# Designing a minibinder against an OmpH family outer membrane protein

Our target is an OmpH family outer membrane protein from Bacteroidota.

Target sequence: MKHLKNLILAVICVFLSSLSAHAQSKVAHINTQELVESMPEMMSAKSELEKLAKTYETDIQAMATELQSKIKQYDAESSTKTDEENGKRLQEVQSMEQSIRQYQAQAQQDLQKKEIELLRPITEKAKDAILKVGNGQGFDYVLDSSQGQGVIMANGKDLLADVKSELGF

Starting binder: QKLAAKKLRLIQMKKKLQMLEAKLEMMKKNGGSPYKIFMVERQMRDLQEEMEELMEEIAEEER

This is the structural model for those sequences.
């Protein structure tokens, strides 16, 4: 009777121990900024944005060169023109500068819009790969360990290498 | 190293802005060409924008 009682108690303790182990959540982390920055599609997006930015830079430089040439010409001619004619010419170069500034503002808007359009499918692809890897490895949570996302310390499983492998790079 | 170089560059830009401000004031007092005054004012605006961008870069790197 004493030995049976001790055996039953030992089985209950082992059983209770295994119940505790199943109560723990399985948590991984990944630096999503590092993931996205390493994706080949991100390199293509950056190249496309650089090309568009260079086109705008070239256009703005041409406009600035024309403006500078006109200012130089009008200054050189100013002593042979009336105050009224010089006043109209000053208004012309001021209007040219305003057109340059408007084009610069439009270029900035277009670059920002293009960046968003290029990044959206990249971030969606990254998210889908993170979900696939995290679910496939049985994690309950995958935390974003990128700076500023509310994770101060991340010592658990890092999924970055596995997600890169899933994406083929 | 790069942060120190940026801070030095900002100091040099501030000195250049002060020189342009003094030049502009003298040109306005002496009745300088309105076209040359416009050029100096444009140079000052461009420099101020570059300084603002550099200050933002410095602040970001010090975080």
């Amino acid at each position: 009777m004493k030995h049976l009682k001790n055996l039953i108690l030992a089985v209950i303790c082992v059983f209770l121990s295994s119940l505790s182990a199943h109560a723990q959540s399985k948590v991984a982390h990944i630096n999503t900024q590092e993931l996205v920055e390493s994706m080949p599609e991100m390199m293509s997006a950056k190249s496309e944005l650089e090309k568009l930015a260079k086109t705008y830079e070239t256009d703005i430089q041409a406009m600035a060169t024309e403006l500078q040439s006109k200012i130089k010409q009008y200054d050189a001619e100013s002593s042979t023109k009336t105050d009224e004619e010089n006043g109209k010419r000053l208004q012309e170069v001021q209007s040219m500068e305003q057109s340059i500034r408007q084009y610069q503002a439009q270029a900035q808007q277009d670059l920002q819009k293009k960046e968003i359009e290029l990044l959206r499918p990249i971030t969606e692809k990254a998210k889908d790969a993170i979900l696939k890897v995290g679910n496939g490895q049985g994690f309950d949570y995958v935390l974003d360990s990128s700076q500023g996302q509310g994770v101060i310390m991340a010592n658990g499983k890092d999924l970055l290498a596995d997600v890169k492998s899933e994406l083929g790079f | 190293q790069k942060l120190a170089a940026k801070k030095l560059r900002l100091i040099q830009m501030k000195k250049k802005l002060q020189m342009l401000e003094a030049k502009l004031e003298m040109m306005k007092k002496n009745g300088g060409s309105p076209y040359k005054i416009f050029m100096v004012e444009r140079q000052m605006r461009d420099l101020q924008e570059e300084m603002e961008e550099l200050m933002e870069e410095i602040a970001e790197e010090e975080r």

Every structure and every change in binding here comes from computation, not measurement.

## Along the binder's second helix

We begin with the mutant carrying Y35V and R42S, and the predicted verdict is detrimental. In the starting design, binder Y35 nestles among target Y74, D75, S78, N86, R89 and L90 and hydrogen-bonds to N86, while binder R42 lies against target L67 and E97. Both side chains shrink, and no reliable complex emerges. Lost bulk at either site could be responsible.

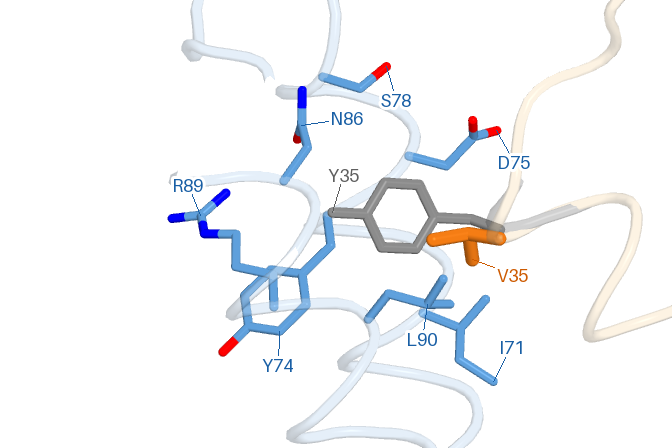
Y35V, laid onto the earlier pose near target Y74, D75, N86 and L90, with the old side chain gray, the new one orange and target residues blue. Here and below, any dashes link polar atoms that lie close in one sampled model; the description keeps to bonds found in a majority of the models.

Applied to the working design, still our starting sequence, E50K is predicted to be binding-neutral. Neither side chain keeps a steady hold on the target, which probably explains why reversing the charge matters little. Binder Y35 loses its packing against target N86, but the outcome is unmoved.

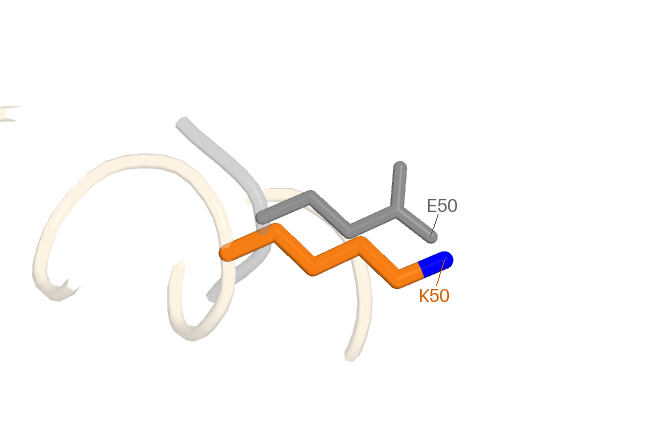
E50K, with no target residue close enough to draw.

For R42Y with R45N, the computed call is worse. The binder gives up both arginines that meet target E97, one by packing and the other through a salt bridge. The model cannot place this mutant with confidence, and we cannot separate the edits.

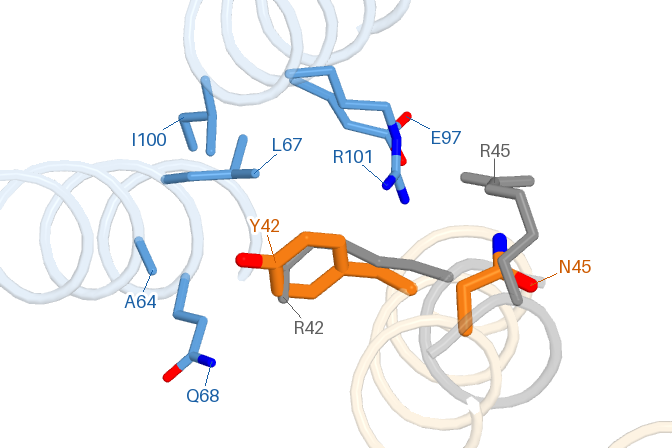
R42Y and R45N near target L67, E97 and R101.

Next comes Y35Q with E49W, and the modelled verdict is detrimental. Glutamine cannot offer the broad face of the binder's tyrosine, and tryptophan cannot keep binder E49's salt bridge to target R101. With no dependable pose, either loss remains a candidate.

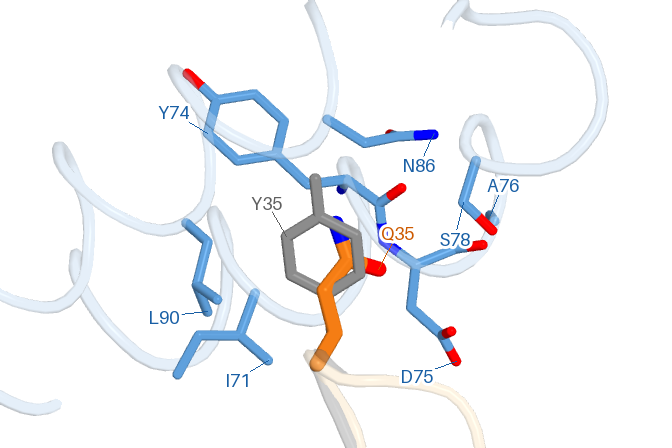
Y35Q, laid onto the earlier pose near target Y74, D75, N86 and L90.

Applied alone, R45Y is predicted to disfavor binding. Binder R45 pairs with target E97, though it also sits near the positive charge of target R101. Tyrosine removes both attraction and repulsion, and the binder's placement becomes uncertain. I infer that the attraction matters more.

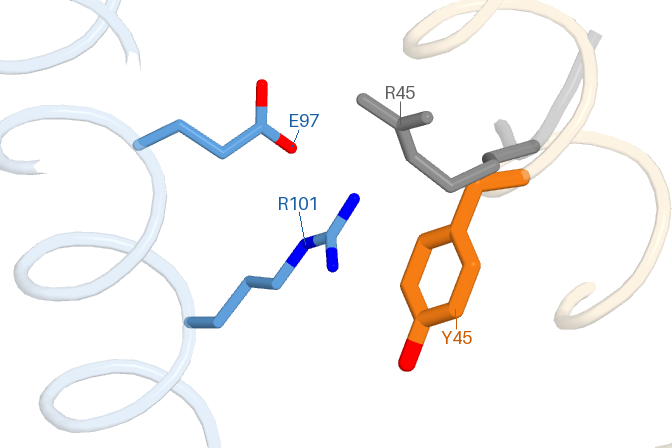
R45Y beside target E97 and R101.

## Around binder position 35

For K16L with Y35F, the predicted call is far better. Binder position 16, on the first helix, has no lasting target contact before or after. Binder F35 keeps the tyrosine's packing partners but, lacking a hydroxyl, drops the hydrogen bonds to target N86. The site may value the ring more than those bonds, though this pair alone cannot assign credit. Both edits enter the working design.

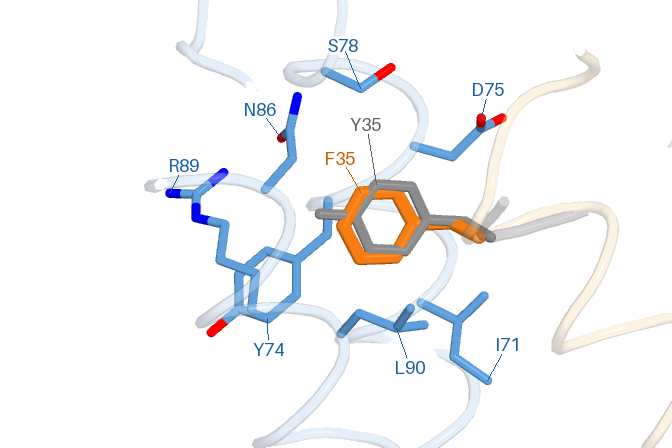
Y35F among target Y74, D75, S78, N86, R89 and L90.

The F35T, E49Y mutant receives a computed verdict of strongly detrimental. Threonine is too short to cover the surface that the binder's ring covers, and tyrosine removes the charge that binder E49 presents to target R101. No trustworthy pose remains to tell these effects apart.

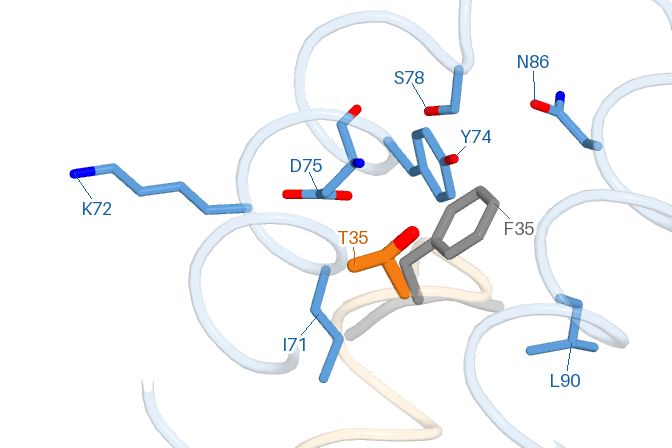
F35T, laid onto the earlier pose near target Y74, D75, N86 and L90.

Applied together, F38I and D46L are expected to disfavor binding. Binder F38 spans target I71, L90, V93, Q94 and E97, whereas isoleucine no longer reaches I71 or E97. Binder D46 only grazes target R101, and leucine finds no steady partner.

Elsewhere, binder P34 settles against target L90 and binder R42 gains a salt bridge to target E97, while binder E49 loses its bridge to target R101. Reduced coverage at binder position 38 is a plausible cause.

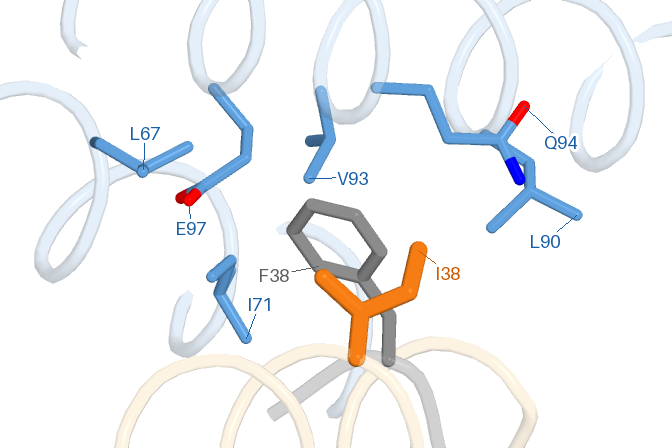
F38I near target I71, L90, V93, Q94 and E97.

For the reversal F35Y, the modelled call is worse. The hydrogen bonds to target N86 return, but binder F38 loses touch with target L90. Because K16L stays, this isolates a preference for phenylalanine. Perhaps the hydroxyl costs more to take out of water than its bonds repay, or it nudges the neighboring packing.

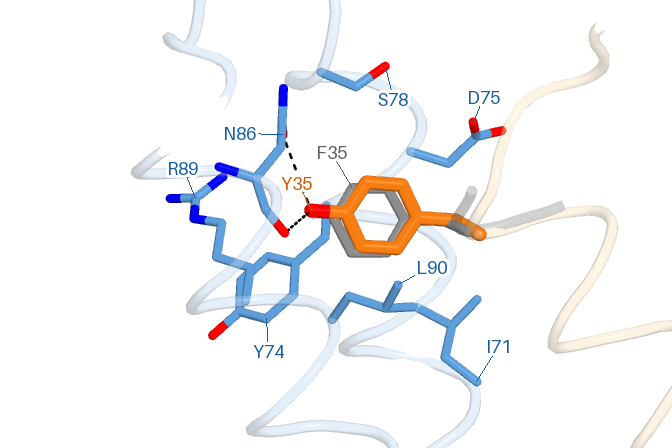
F35Y among target Y74, D75, S78, N86, R89 and L90.

Now take P34A with F35H, where the predicted verdict is strongly detrimental. Binder P34 merely brushes target L90, although proline may help shape the start of the helix. Histidine puts a smaller, more polar ring in the spot binder F35 fills. Either could explain why no convincing complex forms.

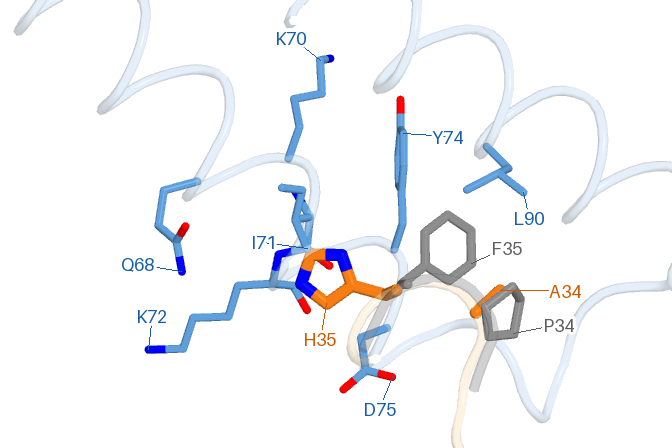
P34A and F35H, laid onto the earlier pose near target I71, Y74, D75 and L90.

## The middle of the helix and its flanks

Applied to the working design, R42F is predicted to favor binding. The binder's arginine rests on target L67 and E97; phenylalanine keeps both and adds A64, Q68 and I100. Binder M39 also picks up target Q68 and K72. A nonpolar ring seems to suit this partly hydrophobic patch better than a charged chain, and we carry R42F forward.

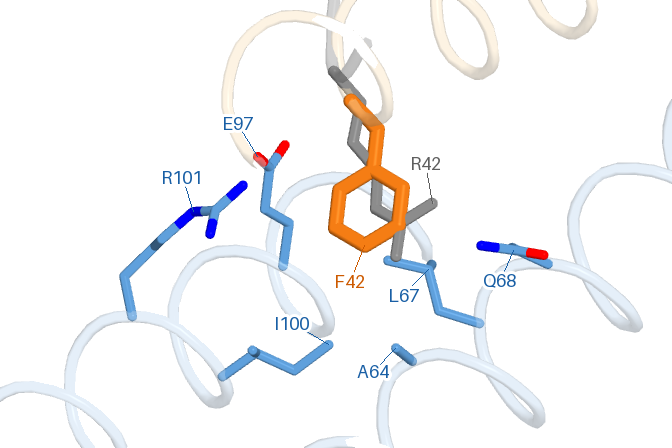
R42F among target A64, L67, Q68, E97 and I100.

For F38L with M39F, the computed call is worse. Binder L38 retains only target V93 and Q94, and binder F39 keeps target Q68 and I71 but misses K72. Binder F42 trades target A64 and Q68 for I71 and V93, and binder P34 gains target L90. A salt bridge that the working design has between binder D46 and target R101 disappears. Again a smaller residue at 38 accompanies a decline, and again it is not alone.

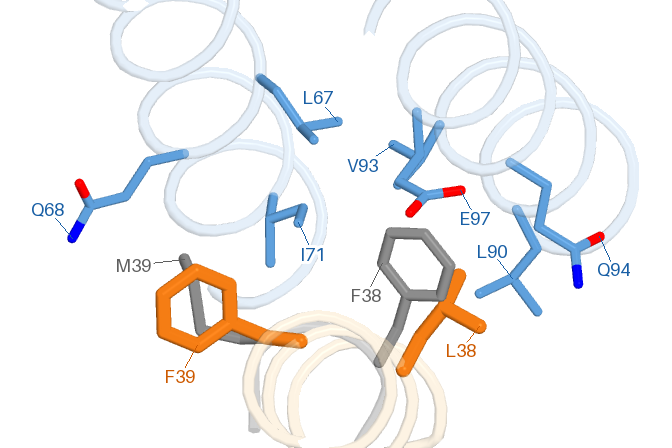
F38L and M39F near target Q68, I71, L90, V93 and Q94.

The single mutant F35R draws a modelled verdict of strongly detrimental. The ring's packing gives way to an unresolved pose. Arginine is large, so size is apparently not enough: a flexible, charged chain probably fits poorly between target Y74 and L90, beside the positive R89.

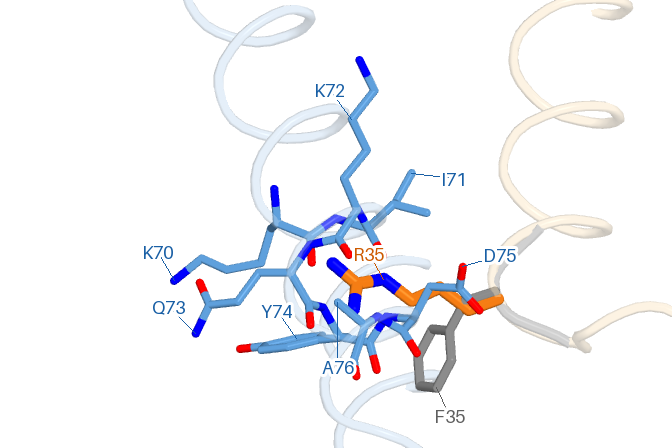
F35R, laid onto the earlier pose near target I71, Y74 and D75.

Applied alone, E49A is expected to be binding-neutral. The binder's salt bridge to target R101 goes, and alanine puts nothing in its place. That bridge looks dispensable here, which hints that position 35 was the larger problem in the earlier pairs that changed both sites.

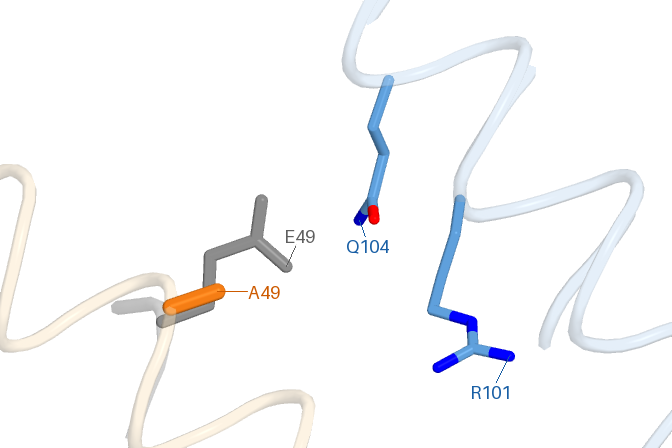
E49A near target R101 and Q104.

We meet R45Y again on the current working design, and the predicted call is worse. This time the binder's tyrosine leans on target R101, and binder F38 gains target L67. Neither appears to make up for the lost salt bridge to target E97.

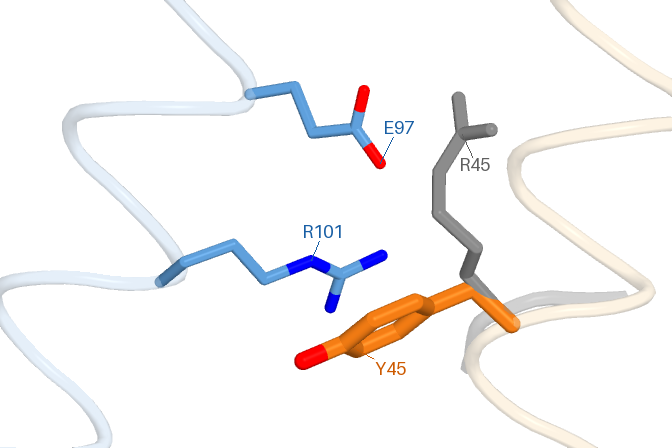
R45Y beside target E97 and R101.

## The two ends of the contact face

For the S33E mutant, the computed verdict is detrimental. Binder S33, in the loop before the second helix, hydrogen-bonds to target D75. Glutamate loses that bond and brings one negative charge close to another, so repulsion is a likely contributor.

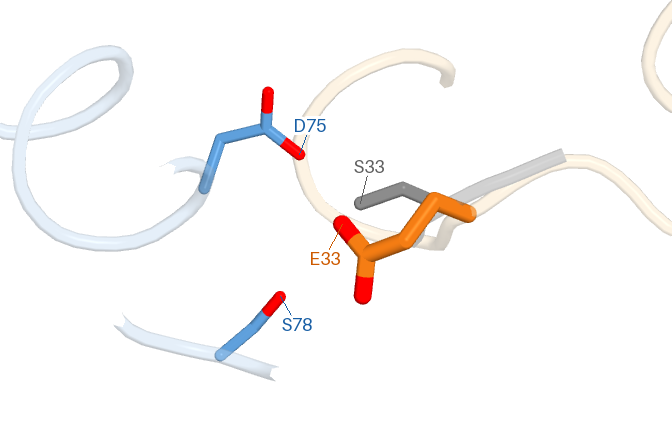
S33E near target D75 and S78.

Applied together, K36R and E53L are predicted to be binding-neutral. Like the lysine before it, binder R36 packs against target D75 and forms a salt bridge with it. Binder position 53 stays clear of the target either way. The interface is essentially preserved, and we keep the working design.

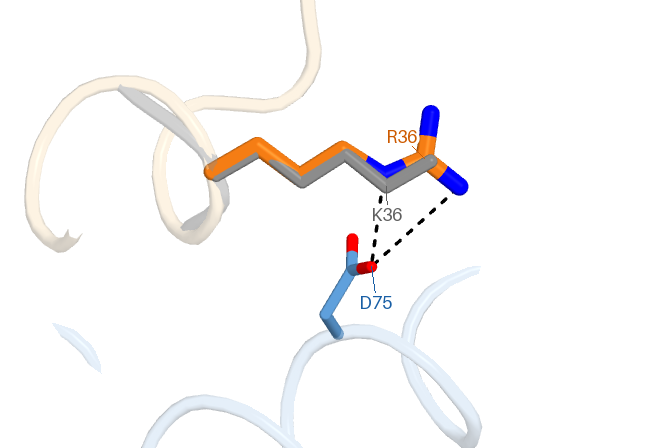
K36R beside target D75.

For M44V with D46F, the modelled call is better. Binder position 44 has no steady target contact in either form. Position 46 exchanges its salt bridge to target R101 for packing on target I60, Q61 and A64. New hydrogen bonds join binder Q43 to target Q68 and binder E50 to target Q61. The extended contact face is the likelier explanation, though neither edit is tested alone. Both join the working design.

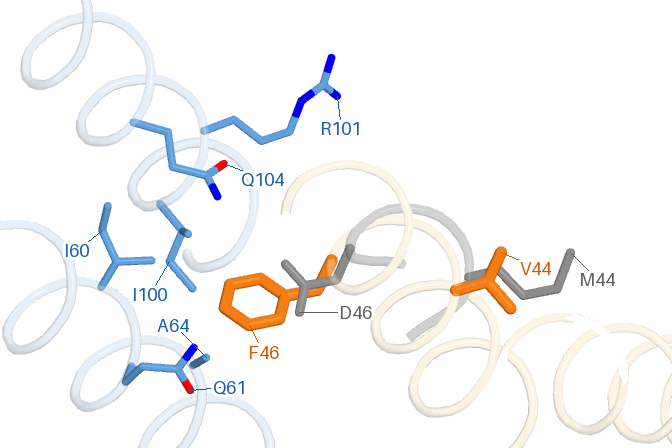
D46F and M44V, with target I60, Q61, A64 and R101.

With the F38Y, E49G mutant, the predicted verdict is inconsequential. Binder Y38 keeps the ring's packing on target I71, L90, V93 and Q94 and now hydrogen-bonds to target E97. Binder E49 only skims target Q104, so glycine gives up little contact. A hydroxyl seems tolerable at 38, but neither edit is carried forward.

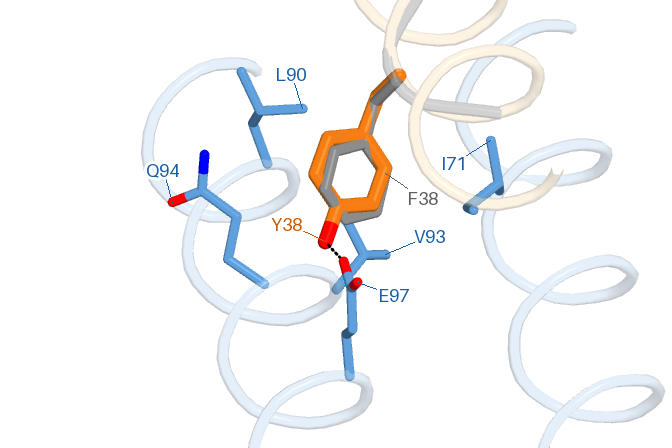
F38Y near target I71, L90, V93, Q94 and E97.

## The interface as a whole

The best design carries K16L, Y35F, R42F, M44V and D46F. It is predicted to bind far better than the starting design, with a confidently modelled interface.

Final binder: QKLAAKKLRLIQMKKLLQMLEAKLEMMKKNGGSPFKIFMVEFQVRFLQEEMEELMEEIAEEER

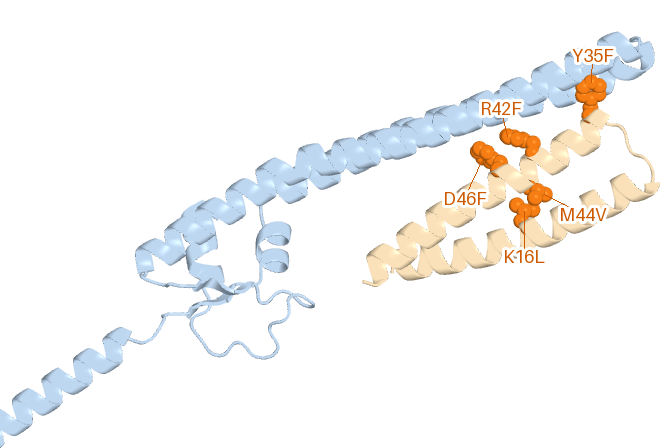
The final complex, with the target pale blue, the binder pale orange and side chains that differ from the start as orange spheres.

So what does this target want? The predictions favor a stripe of aromatic rings along the binder's second helix. Binder F35 sits by target Y74 and L90, where even tyrosine does less well. Binder F38 covers target I71, L90 and V93, and tyrosine appears acceptable there. Binder F42 meets target L67 and I100, and F46, supported only by a paired edit, reaches target I60 and A64. Binder M39 adds packing on target Q68 and I71.

Around that stripe, the predictions favor a hydrogen-bond donor at binder 33 and lysine or arginine at 36, both facing target D75, and arginine at 45 for target E97. Binder Q43 and E50 add hydrogen bonds to target Q68 and Q61, while binder 49 seems free to vary.

The predictions argue against arginine at binder 35, negative charge at 33 and tyrosine at 45. On the weaker evidence of paired edits, they also discourage small or polar residues at 35 and aliphatic replacements for the ring at 38.